The target is a pentapeptide repeat family protein from Pseudomonadota.

Target sequence: MLTDARFERCDLNNTQWQRSKVAHASFDGCKLTGAHFGDVSALGLSFSDCLLNSAMLSGISFYKSQLHNIDFSEADLTYCDFRKAVFVDGGSLSMARVNNARFDDADLREASLHGLRLVDAKLFKGAIISRSQAGMLLAGLGLAVL

Starting binder sequence: MRRRRYSLSANVPPEQEPAFAAFRERFLRVFEEFLAGSDRRRRSDDEFVEILDEAHRRFPGARFVLRPLR

Folding the sequences together gives this model.
């Protein structure tokens, strides 16, 4: 697979990628806390083993992606496409904003879901979770789970 | 003098190697400016995005890799 650029173990915190027509960039082992990714037409971005805490990722597609150890904690994932994505080897969706994001048939079992709010259950149809994650989702709805 | 923090490699055809070497130096300068960020709200982010685009245009099919030098 051809990629325009591969960023390995780069510190890219707070960098601005919006308005870019950059396609096919891949990020491996990168720090991307607070980075801004724009326009949904920026196709082909991939991440592995990245810190995307508080990143702005609205509208990005992760359709059928293997999401290896990605920390999306507190990220803006509104309008993202996670259908059939698989979270592997850890990762986090903790406190992420997921309004209008799609998770149909996603495998979420290896990601933290603490504080994740389920605003529209239809967007999670067929998603795979574990028993312990069920408690996390209930806590995210305001229930005390003991 | 500050040491360069990153390297850029690519699998370009041998006939393109001199052009790539010159481009690499300019690319790394622009990249380091992009990473430094500017309080002046200037176009450094756009310049980096543009030089990525140039890389793809000038060296089609090359796979570029950016890594820290440690």
């Amino acid at each position: 697979m051809l990629t325009d650029a591969r960023f390995e173990r780069c510190d890219l915190n707070n960098t601005q990628w919006q308005r870019s027509k950059v396609a096919h960039a891949s990020f491996d082992g990168c720090k991307l806390t607070g980075a801004h990714f724009g326009d949904v037409s920026a196709l082909g971005l991939s991440f592995s083993d990245c810190l995307l805490n508080s990143a702005m990722l609205s509208g990005i597609s992760f359709y059928k992606s293997q999401l290896h150890n990605i920390d999306f904690s507190e990220a803006d994932l509104t309008y993202c496409d996670f259908r059939k994505a698989v979270f592997v080897d850890g990762g986090s969706l903790s406190m992420a904003r997921v309004n209008n994001a799609r998770f149909d048939d996603a495998d979420l079992r290896e990601a933290s879901l603490h504080g994740l709010r389920l605003v529209d259950a239809k967007l999670f149809k067929g998603a795979i979770i574990s028993r312990s994650q069920a408690g996390m989702l209930l806590a995210g709805l305001g229930l005390a789970v003991l | 003098m500050r040491r360069r923090r990153y390297s850029l490699s690519a699998n370009v055809p041998p006939e393109q190697e001199p052009a790539f070497a010159a481009f690499r130096e300019r690319f790394l300068r622009v990249f380091e400016e992009f990473l430094a960020g500017s309080d002046r709200r200037r176009r450094s982010d756009d310049e980096f995005v543009e030089i990525l685009d140039e890389a793809h245009r000038r060296f089609p099919g090359a796979r570029f890799v950016l890594r820290p030098l440690r």

All structures and outcomes here are computed predictions, and none has been confirmed by experiment.

## Trial 1

The mutations are F34→I/R67→T. In the binder's first helix, F34 lies against target T15 and W17, while R67, on its second strand, forms a salt bridge with target E8 close to the like-charged R9. The pair is predicted to weaken binding greatly, and the variant cannot be placed reliably on the target. Losing the aromatic ring, the charge pair or both could be responsible.

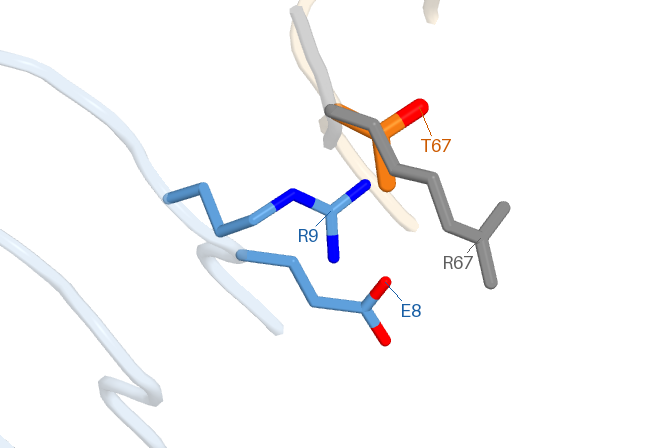
R67→T beside target E8 and R9, with the old side chain gray, the new one orange and target residues blue. In every panel, a dashed line is a polar contact in that particular model; some don't hold up in repeat predictions, and the text doesn't count them.

## Trial 2

F31→M/F48→I/R63→P/R67→Y again alters the partner of target E8. Binder F31 (first helix) covers target F7 and L12, F48 (second helix) meets target F7 and W17, and loop residue R63 grazes target T3. This is expected to be a much weaker binder, with no dependable bound structure. Removing both rings around target F7 plausibly undermines a hydrophobic cluster, though the other mutations may contribute.

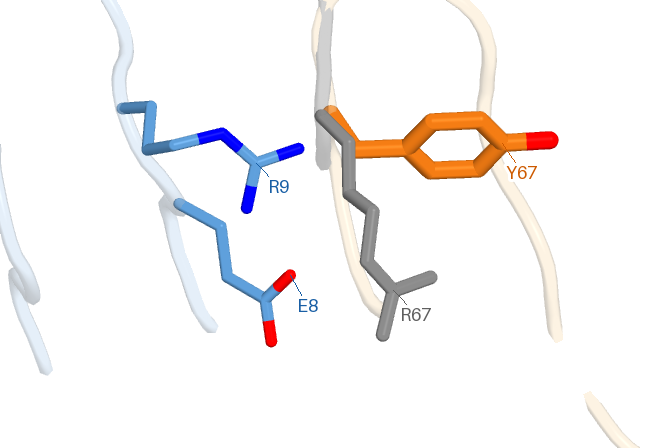
R67→Y with target E8 and R9.

## Trial 3

In F34→A/L35→N/F48→V/F64→W, both binder phenylalanines on target W17 change, along with L35, which touches target L12, and F64, whose backbone hydrogen-bonds to that of target R6. The result is a predicted loss. A34 and V48 no longer hold contact, and N35 only brushes target D11. W64 adds a backbone bond to target D4 and contact with A5, while binder V49 and L52 now reach W17. These additions apparently cannot replace the lost hydrophobic cover.

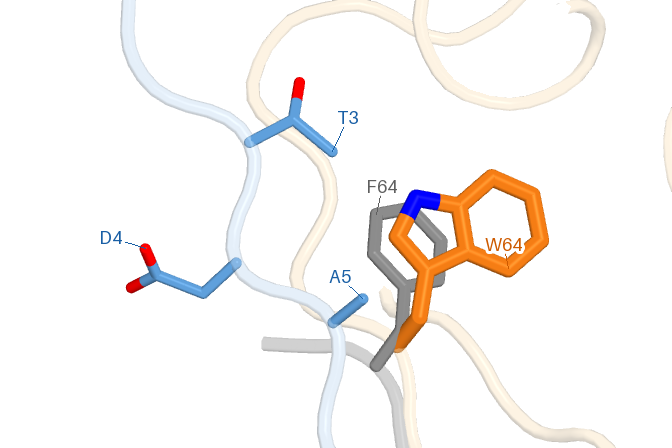
F64→W alongside target T3, D4 and A5.

## Trial 4

Y6→V/V49→I involves the binder's first strand, where Y6 rests on target C10 and hydrogen-bonds to the D11 backbone, and its second helix, where V49 touches target S20. The variant is inferior by the score. I49 still meets S20, but V6 makes no lasting contact. The likelier cause is losing the tyrosine, since valine has neither its reach nor its hydroxyl.

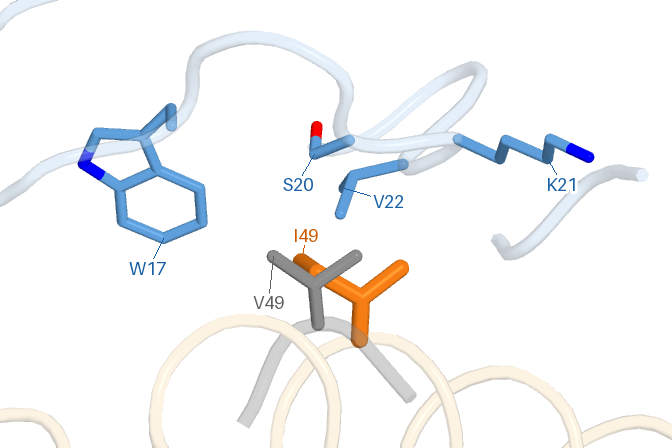
V49→I among target W17, S20, K21 and V22.

## Trial 5

Next is H56→L/V65→D. Binder H56, in the second helix, just reaches target D4, and V65, on the second strand, lies against target R6 and E8. A large predicted loss follows, and the binding mode becomes uncertain. Aspartate is a poor strand former and would bring negative charge near E8, which may explain this, although H56→L is not tested separately.

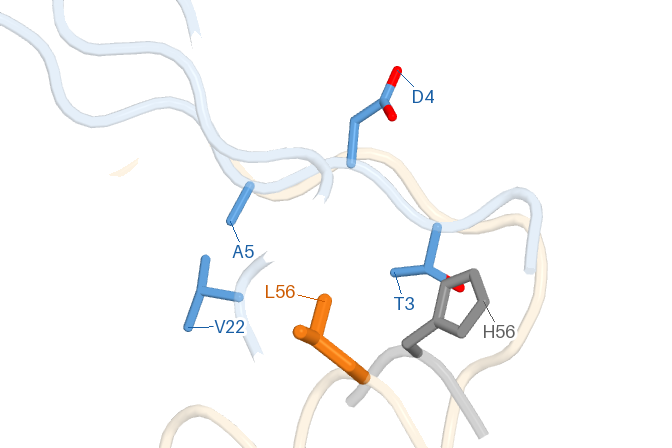
H56→L near target T3, D4, A5 and V22.

## Trial 6

D45→H/V65→E replaces the binder's second-helix contact with target Q16 and the valine between target R6 and E8. These mutations are predicted to weaken binding. H45 keeps the Q16 contact and hydrogen-bonds to the target Q18 backbone. E65 makes a salt bridge with R6 but also sits near E8. Repulsion there may outweigh the new bonds, consistent with the aspartate in trial 5.

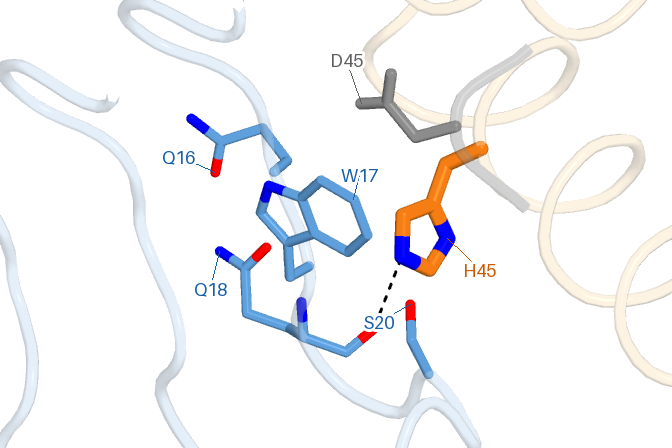
D45→H with target Q16, W17, Q18 and S20.

## Trial 7

G61→A/L66→Q pairs a binder loop glycine that has no persistent target contact with a central residue of the second strand. L66 bonds backbone to backbone with target R6 and E8, and its side chain rests on target F7. The variant is expected to be a far weaker binder and has no trustworthy placement. A polar amide probably suits F7 poorly, though the loop may also need glycine's flexibility.

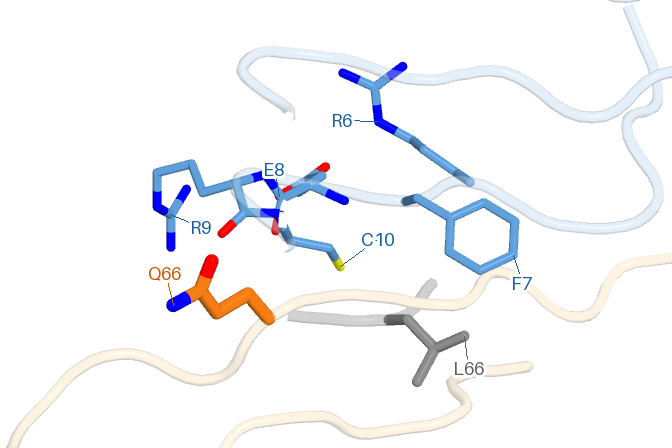
L66→Q, overlaid on the earlier design's pose, with target residues R6 through C10.

## Trial 8

The set V49→A/A62→H/R67→N/P68→A covers the binder's contact with target S20, a light loop contact with T3, the salt bridge to E8 and a proline against R9, respectively. Predicted binding is essentially unchanged, so the starting design stays. N67 only skims the target, but A68 forms backbone hydrogen bonds with target E8 and R9. Unlike proline, alanine has a backbone NH to donate, and the extended pairing may offset the lost salt bridge.

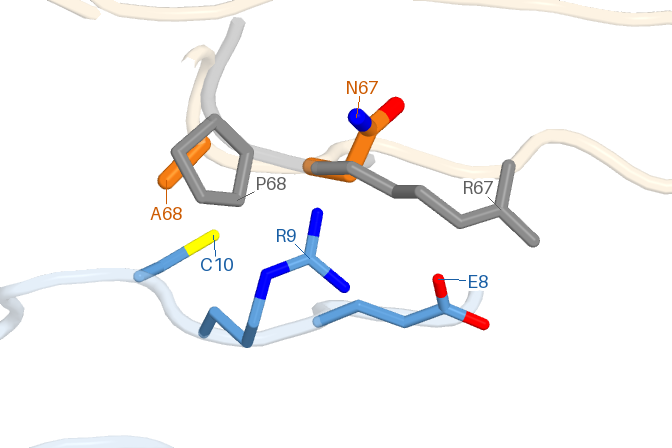
R67→N/P68→A opposite target E8, R9 and C10.

## Trial 9

F31→L/D45→F/L66→I/R67→E changes two binder residues on target F7 (F31 and L66), plus those meeting target Q16 (D45) and E8 (R67). By the score it is far inferior, and no reliable complex emerges. Charge reversal is one plausible cause, as E67 would face another glutamate. Losing the F31 ring is another, and the four effects cannot be separated.

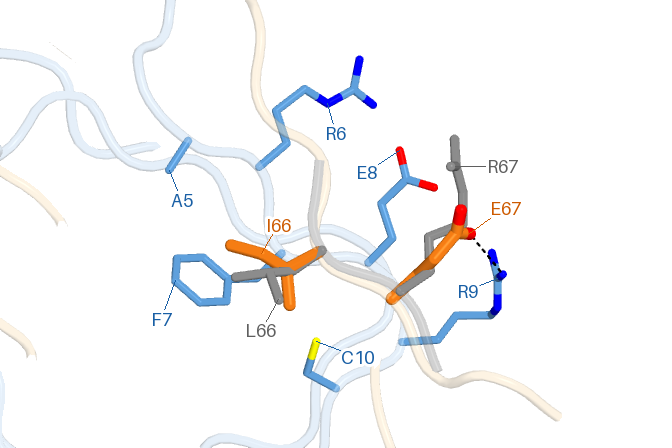
L66→I/R67→E with target residues A5 through C10.

## Trial 10

With F34→G/F48→N/R63→Q/L66→F, the binder's two rings on target W17 change, as do its glancing contact with T3 and its leucine on F7. This is expected to be a weaker binder. G34 and N48 fall out of contact, and Q63 just brushes target D4. F66 retains the strand pairing and reaches target C10 as well as F7. As in trial 3, stripping the rings from W17 seems the likely cost.

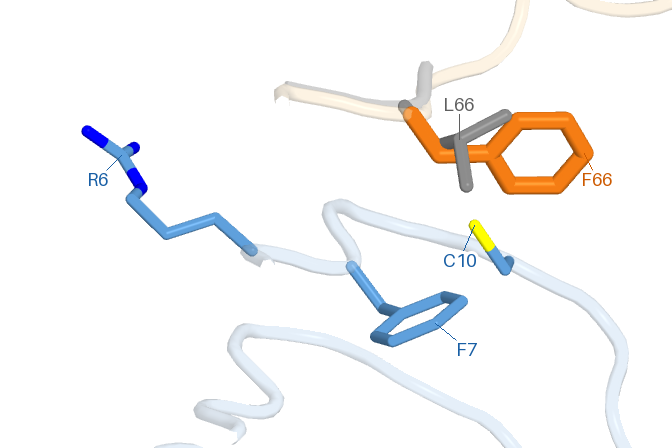
L66→F against target R6, F7 and C10.

## Trial 11

R63→L/L66→M concerns the same two binder positions, near target T3 and on F7, without any helix mutations. The score shows no appreciable change, and neither mutation is kept. L63 lies against target D4 and R6, and binder H56 gains a hydrogen bond to T3. M66 preserves the backbone bonds and touches both F7 and C10. A flexible hydrophobic side chain appears acceptable here, but the added contacts bring no evident benefit.

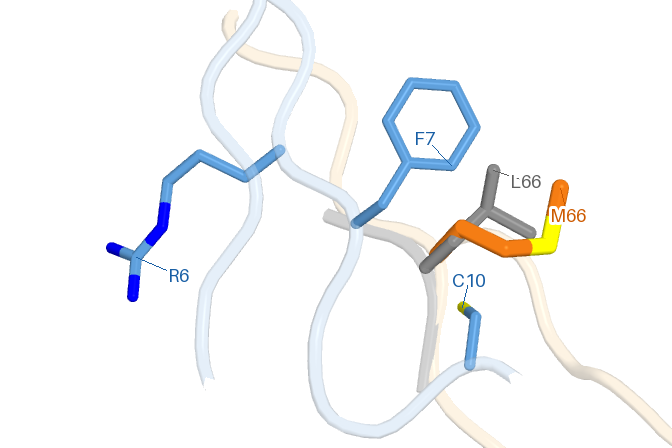
L66→M with target R6, F7 and C10.

## Trial 12

The mutations are Y6→T/F48→Q/F64→Y/L66→K. Binder Y6 meets target C10 and D11, F48 and L66 flank target F7, and F64 pairs with the R6 backbone. Together they are predicted to weaken binding severely, leaving the binder's position unresolved. An amide and a charge beside F7 would probably be costly to bury, and threonine may fall short where valine did in trial 4.

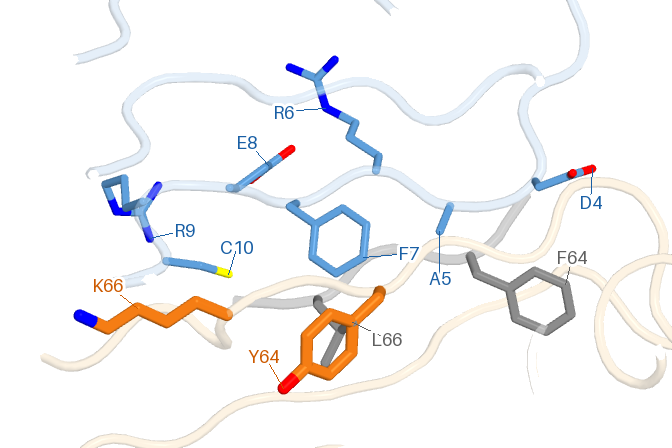
L66→K/F64→Y, superimposed on the earlier design's pose, with target residues D4 through C10.

## Trial 13

L35→I/L66→Y swaps the binder leucines that touch target L12 and F7. The outcome is a predicted loss. Both new residues keep those contacts, Y66 retains the strand pairing, and binder V49 now touches target R19, so the contacts do not explain it. Tyrosine's bulk and hydroxyl may fit poorly, or branched isoleucine may suit the helix less well.

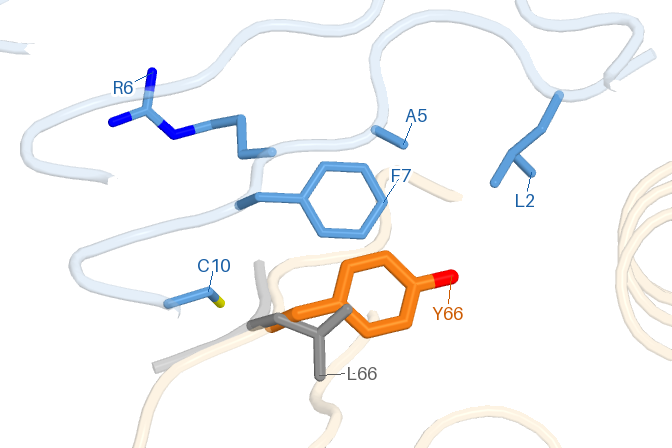
L66→Y among target L2, A5, R6, F7 and C10.

## Trial 14

In F31→N/A62→W, binder F31 starts against target F7 and L12, and loop residue A62 at the edge of T3. The variant is expected to be a much weaker binder, and its docking is uncertain. Methionine, leucine and asparagine at 31 have now all accompanied large losses, suggesting that this hydrophobic patch prefers the ring. Crowding by tryptophan in the loop remains possible too.

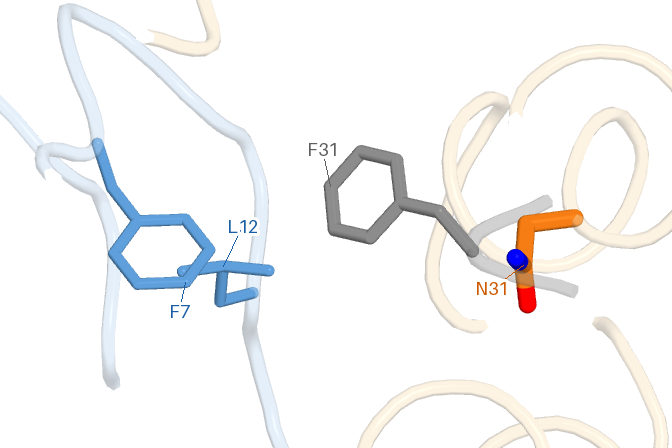
F31→N facing target F7 and L12.

## Trial 15

R41→Q/L66→I combines a second-helix binder arginine that makes no sustained target contact with the strand leucine on target F7. The pair is predicted to strengthen binding and becomes the best design so far. Q41 reaches target Q16, while I66 keeps the backbone bonds and touches F7 and C10. Isoleucine is hydrophobic and favors strands, which may help, but M66 reached C10 without a gain and Q41 could deserve the credit. The loss in trial 9 now seems attributable to the other mutations there.

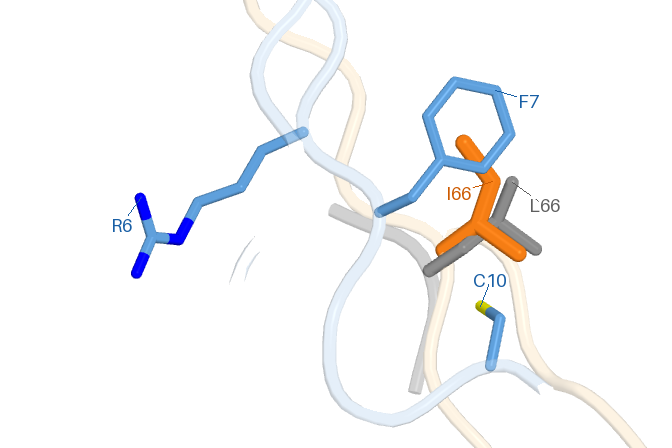
L66→I beside target R6, F7 and C10.

## Trial 16

L52→F/R70→Q is made on the design carrying Q41 and I66. Binder L52, in the second helix, touches target L2, while terminal R70 has no regular partner on the target. The variant is level by the score and is not carried forward. F52 meets target A5 instead, binder H56 shifts from target M1 to hydrogen-bond with the T3 backbone, and Q70 stays free. This looks like an even exchange of contacts.

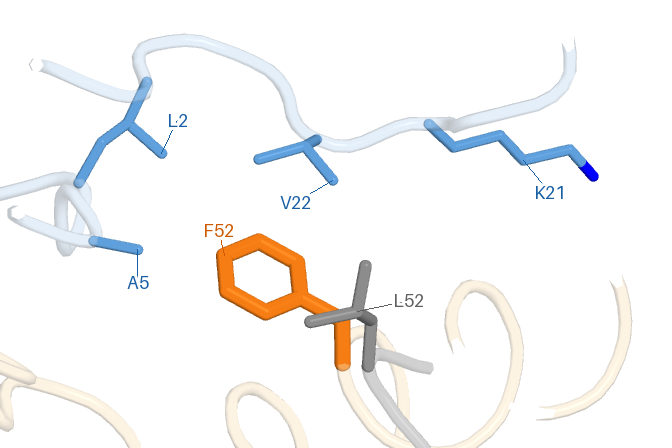
L52→F with target L2, A5, K21 and V22.

## Trial 17

The next set is V49→N/L52→F/D53→E/F64→L. Binder V49 touches target S20, L52 touches L2, D53 hydrogen-bonds to the M1 backbone, and F64 pairs with R6. The result is a predicted gain, and all four join the best design so far.

N49 hydrogen-bonds to the backbone of target R19 and K21, while binder D45 gains a salt bridge and R42 a backbone hydrogen bond with R19. L64 extends the strand pairing to target D4, F52 meets A5, and E53 grazes K21. The polar network on the target loop is a plausible source, since F52 brought no gain in trial 16 and the D4 bond also appeared in trial 3, but no mutation is isolated.

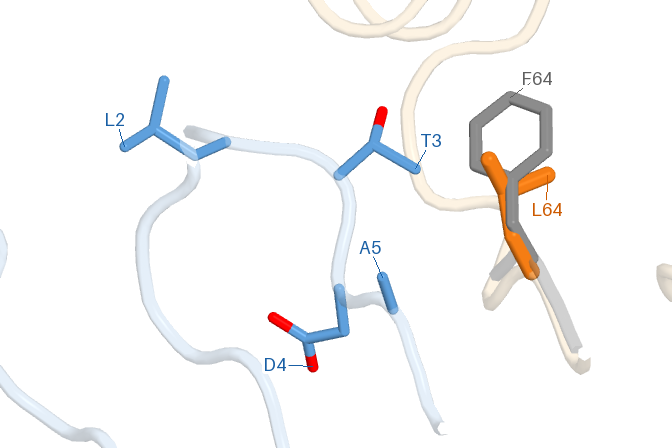
F64→L next to target L2, T3, D4 and A5.

## Trial 18

F34→Y/A62→D/R67→I/P68→F follows. Binder F34 now spans target T15, Q16 and W17, A62 skims T3 and D4, R67 bridges to E8, and P68 rests on R9. The variant is markedly inferior by the score. Y34 hydrogen-bonds to the Q16 backbone but leaves W17, D62 loses contact, and I67 touches E8 without a charge pair. F68 gains the backbone bonds seen with A68, yet binder R42, D45 and N49 all lose their bonds to target R19. Since trial 8 tolerated a similar exchange at 67 and 68, the disruption around W17 and R19 is the likelier cause.

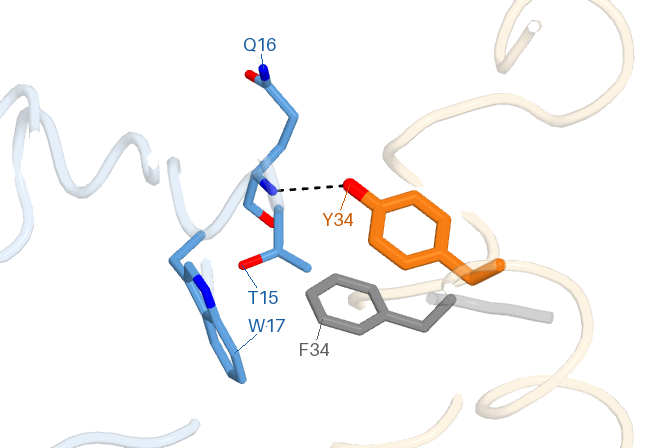
F34→Y with target T15, Q16 and W17.

## Trial 19

In D45→M/H56→R/I66→V/R67→P, binder D45 and R67 hold the salt bridges to target R19 and E8, H56 touches M1, and I66 covers F7 and C10. This is expected to be a far weaker binder, without a credible bound arrangement, and is not kept. Neither salt bridge can survive these mutations, and proline may distort the pairing strand.

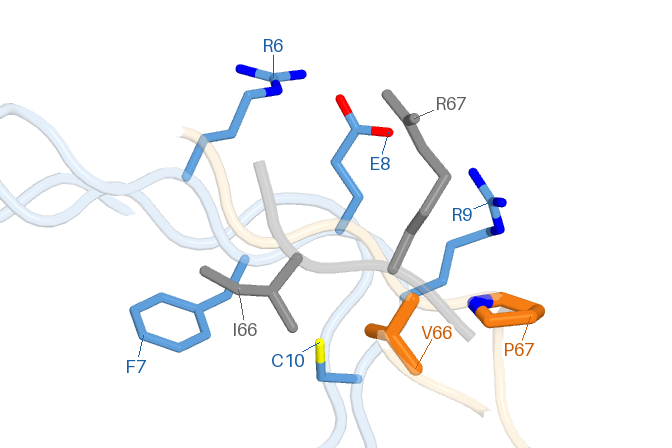
I66→V/R67→P, laid over the earlier design's pose, with target residues R6 through C10.

## The final design and what the target wants

The best design overall comes from trial 17. It carries R41→Q/V49→N/L52→F/D53→E/F64→L/L66→I, has a confidently modelled interface and is expected to be a stronger binder than the start.

Final binder sequence: MRRRRYSLSANVPPEQEPAFAAFRERFLRVFEEFLAGSDRQRRSDDEFNEIFEEAHRRFPGARLVIRPLR

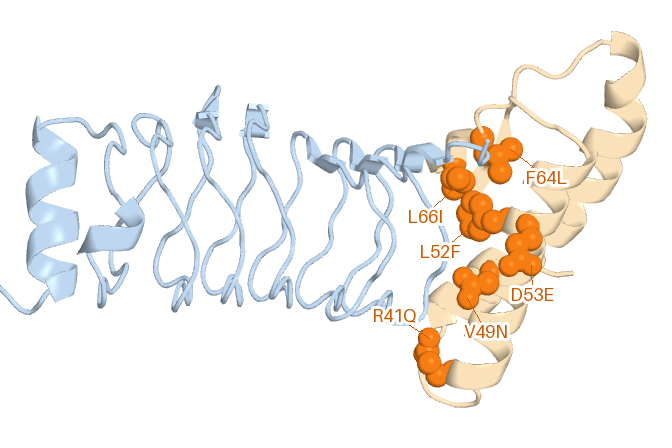
The whole final complex, with the target pale blue, the binder pale orange and side chains that differ from the start as orange spheres.

The predictions favor a binder strand that pairs with the backbone of target D4, R6 and E8 through positions 64 and 66. They favor a medium hydrophobic side chain at 66, such as isoleucine, leucine or methionine, over target F7, and valine over an acid at 65. Binder R67 complements target E8, though that salt bridge may be replaceable by further backbone bonding.

They also favor phenylalanines at binder 31, 34 and 48 over the target's F7, L12 and W17 patch, leucine at 35, and tyrosine at 6 against target C10 and D11. Every variant that changed one of these lost ground, although always alongside other mutations. Around target Q16 to K21, polar partners are preferred: binder Q41 against Q16, D45 and D46 paired with R19, and N49 bonded to the loop backbone.

The modelled results argue against shrinking the aromatic anchors, placing polar groups on target F7, bringing negative charge near E8 and disturbing the R19 network. New contacts elsewhere have generally not repaid those losses.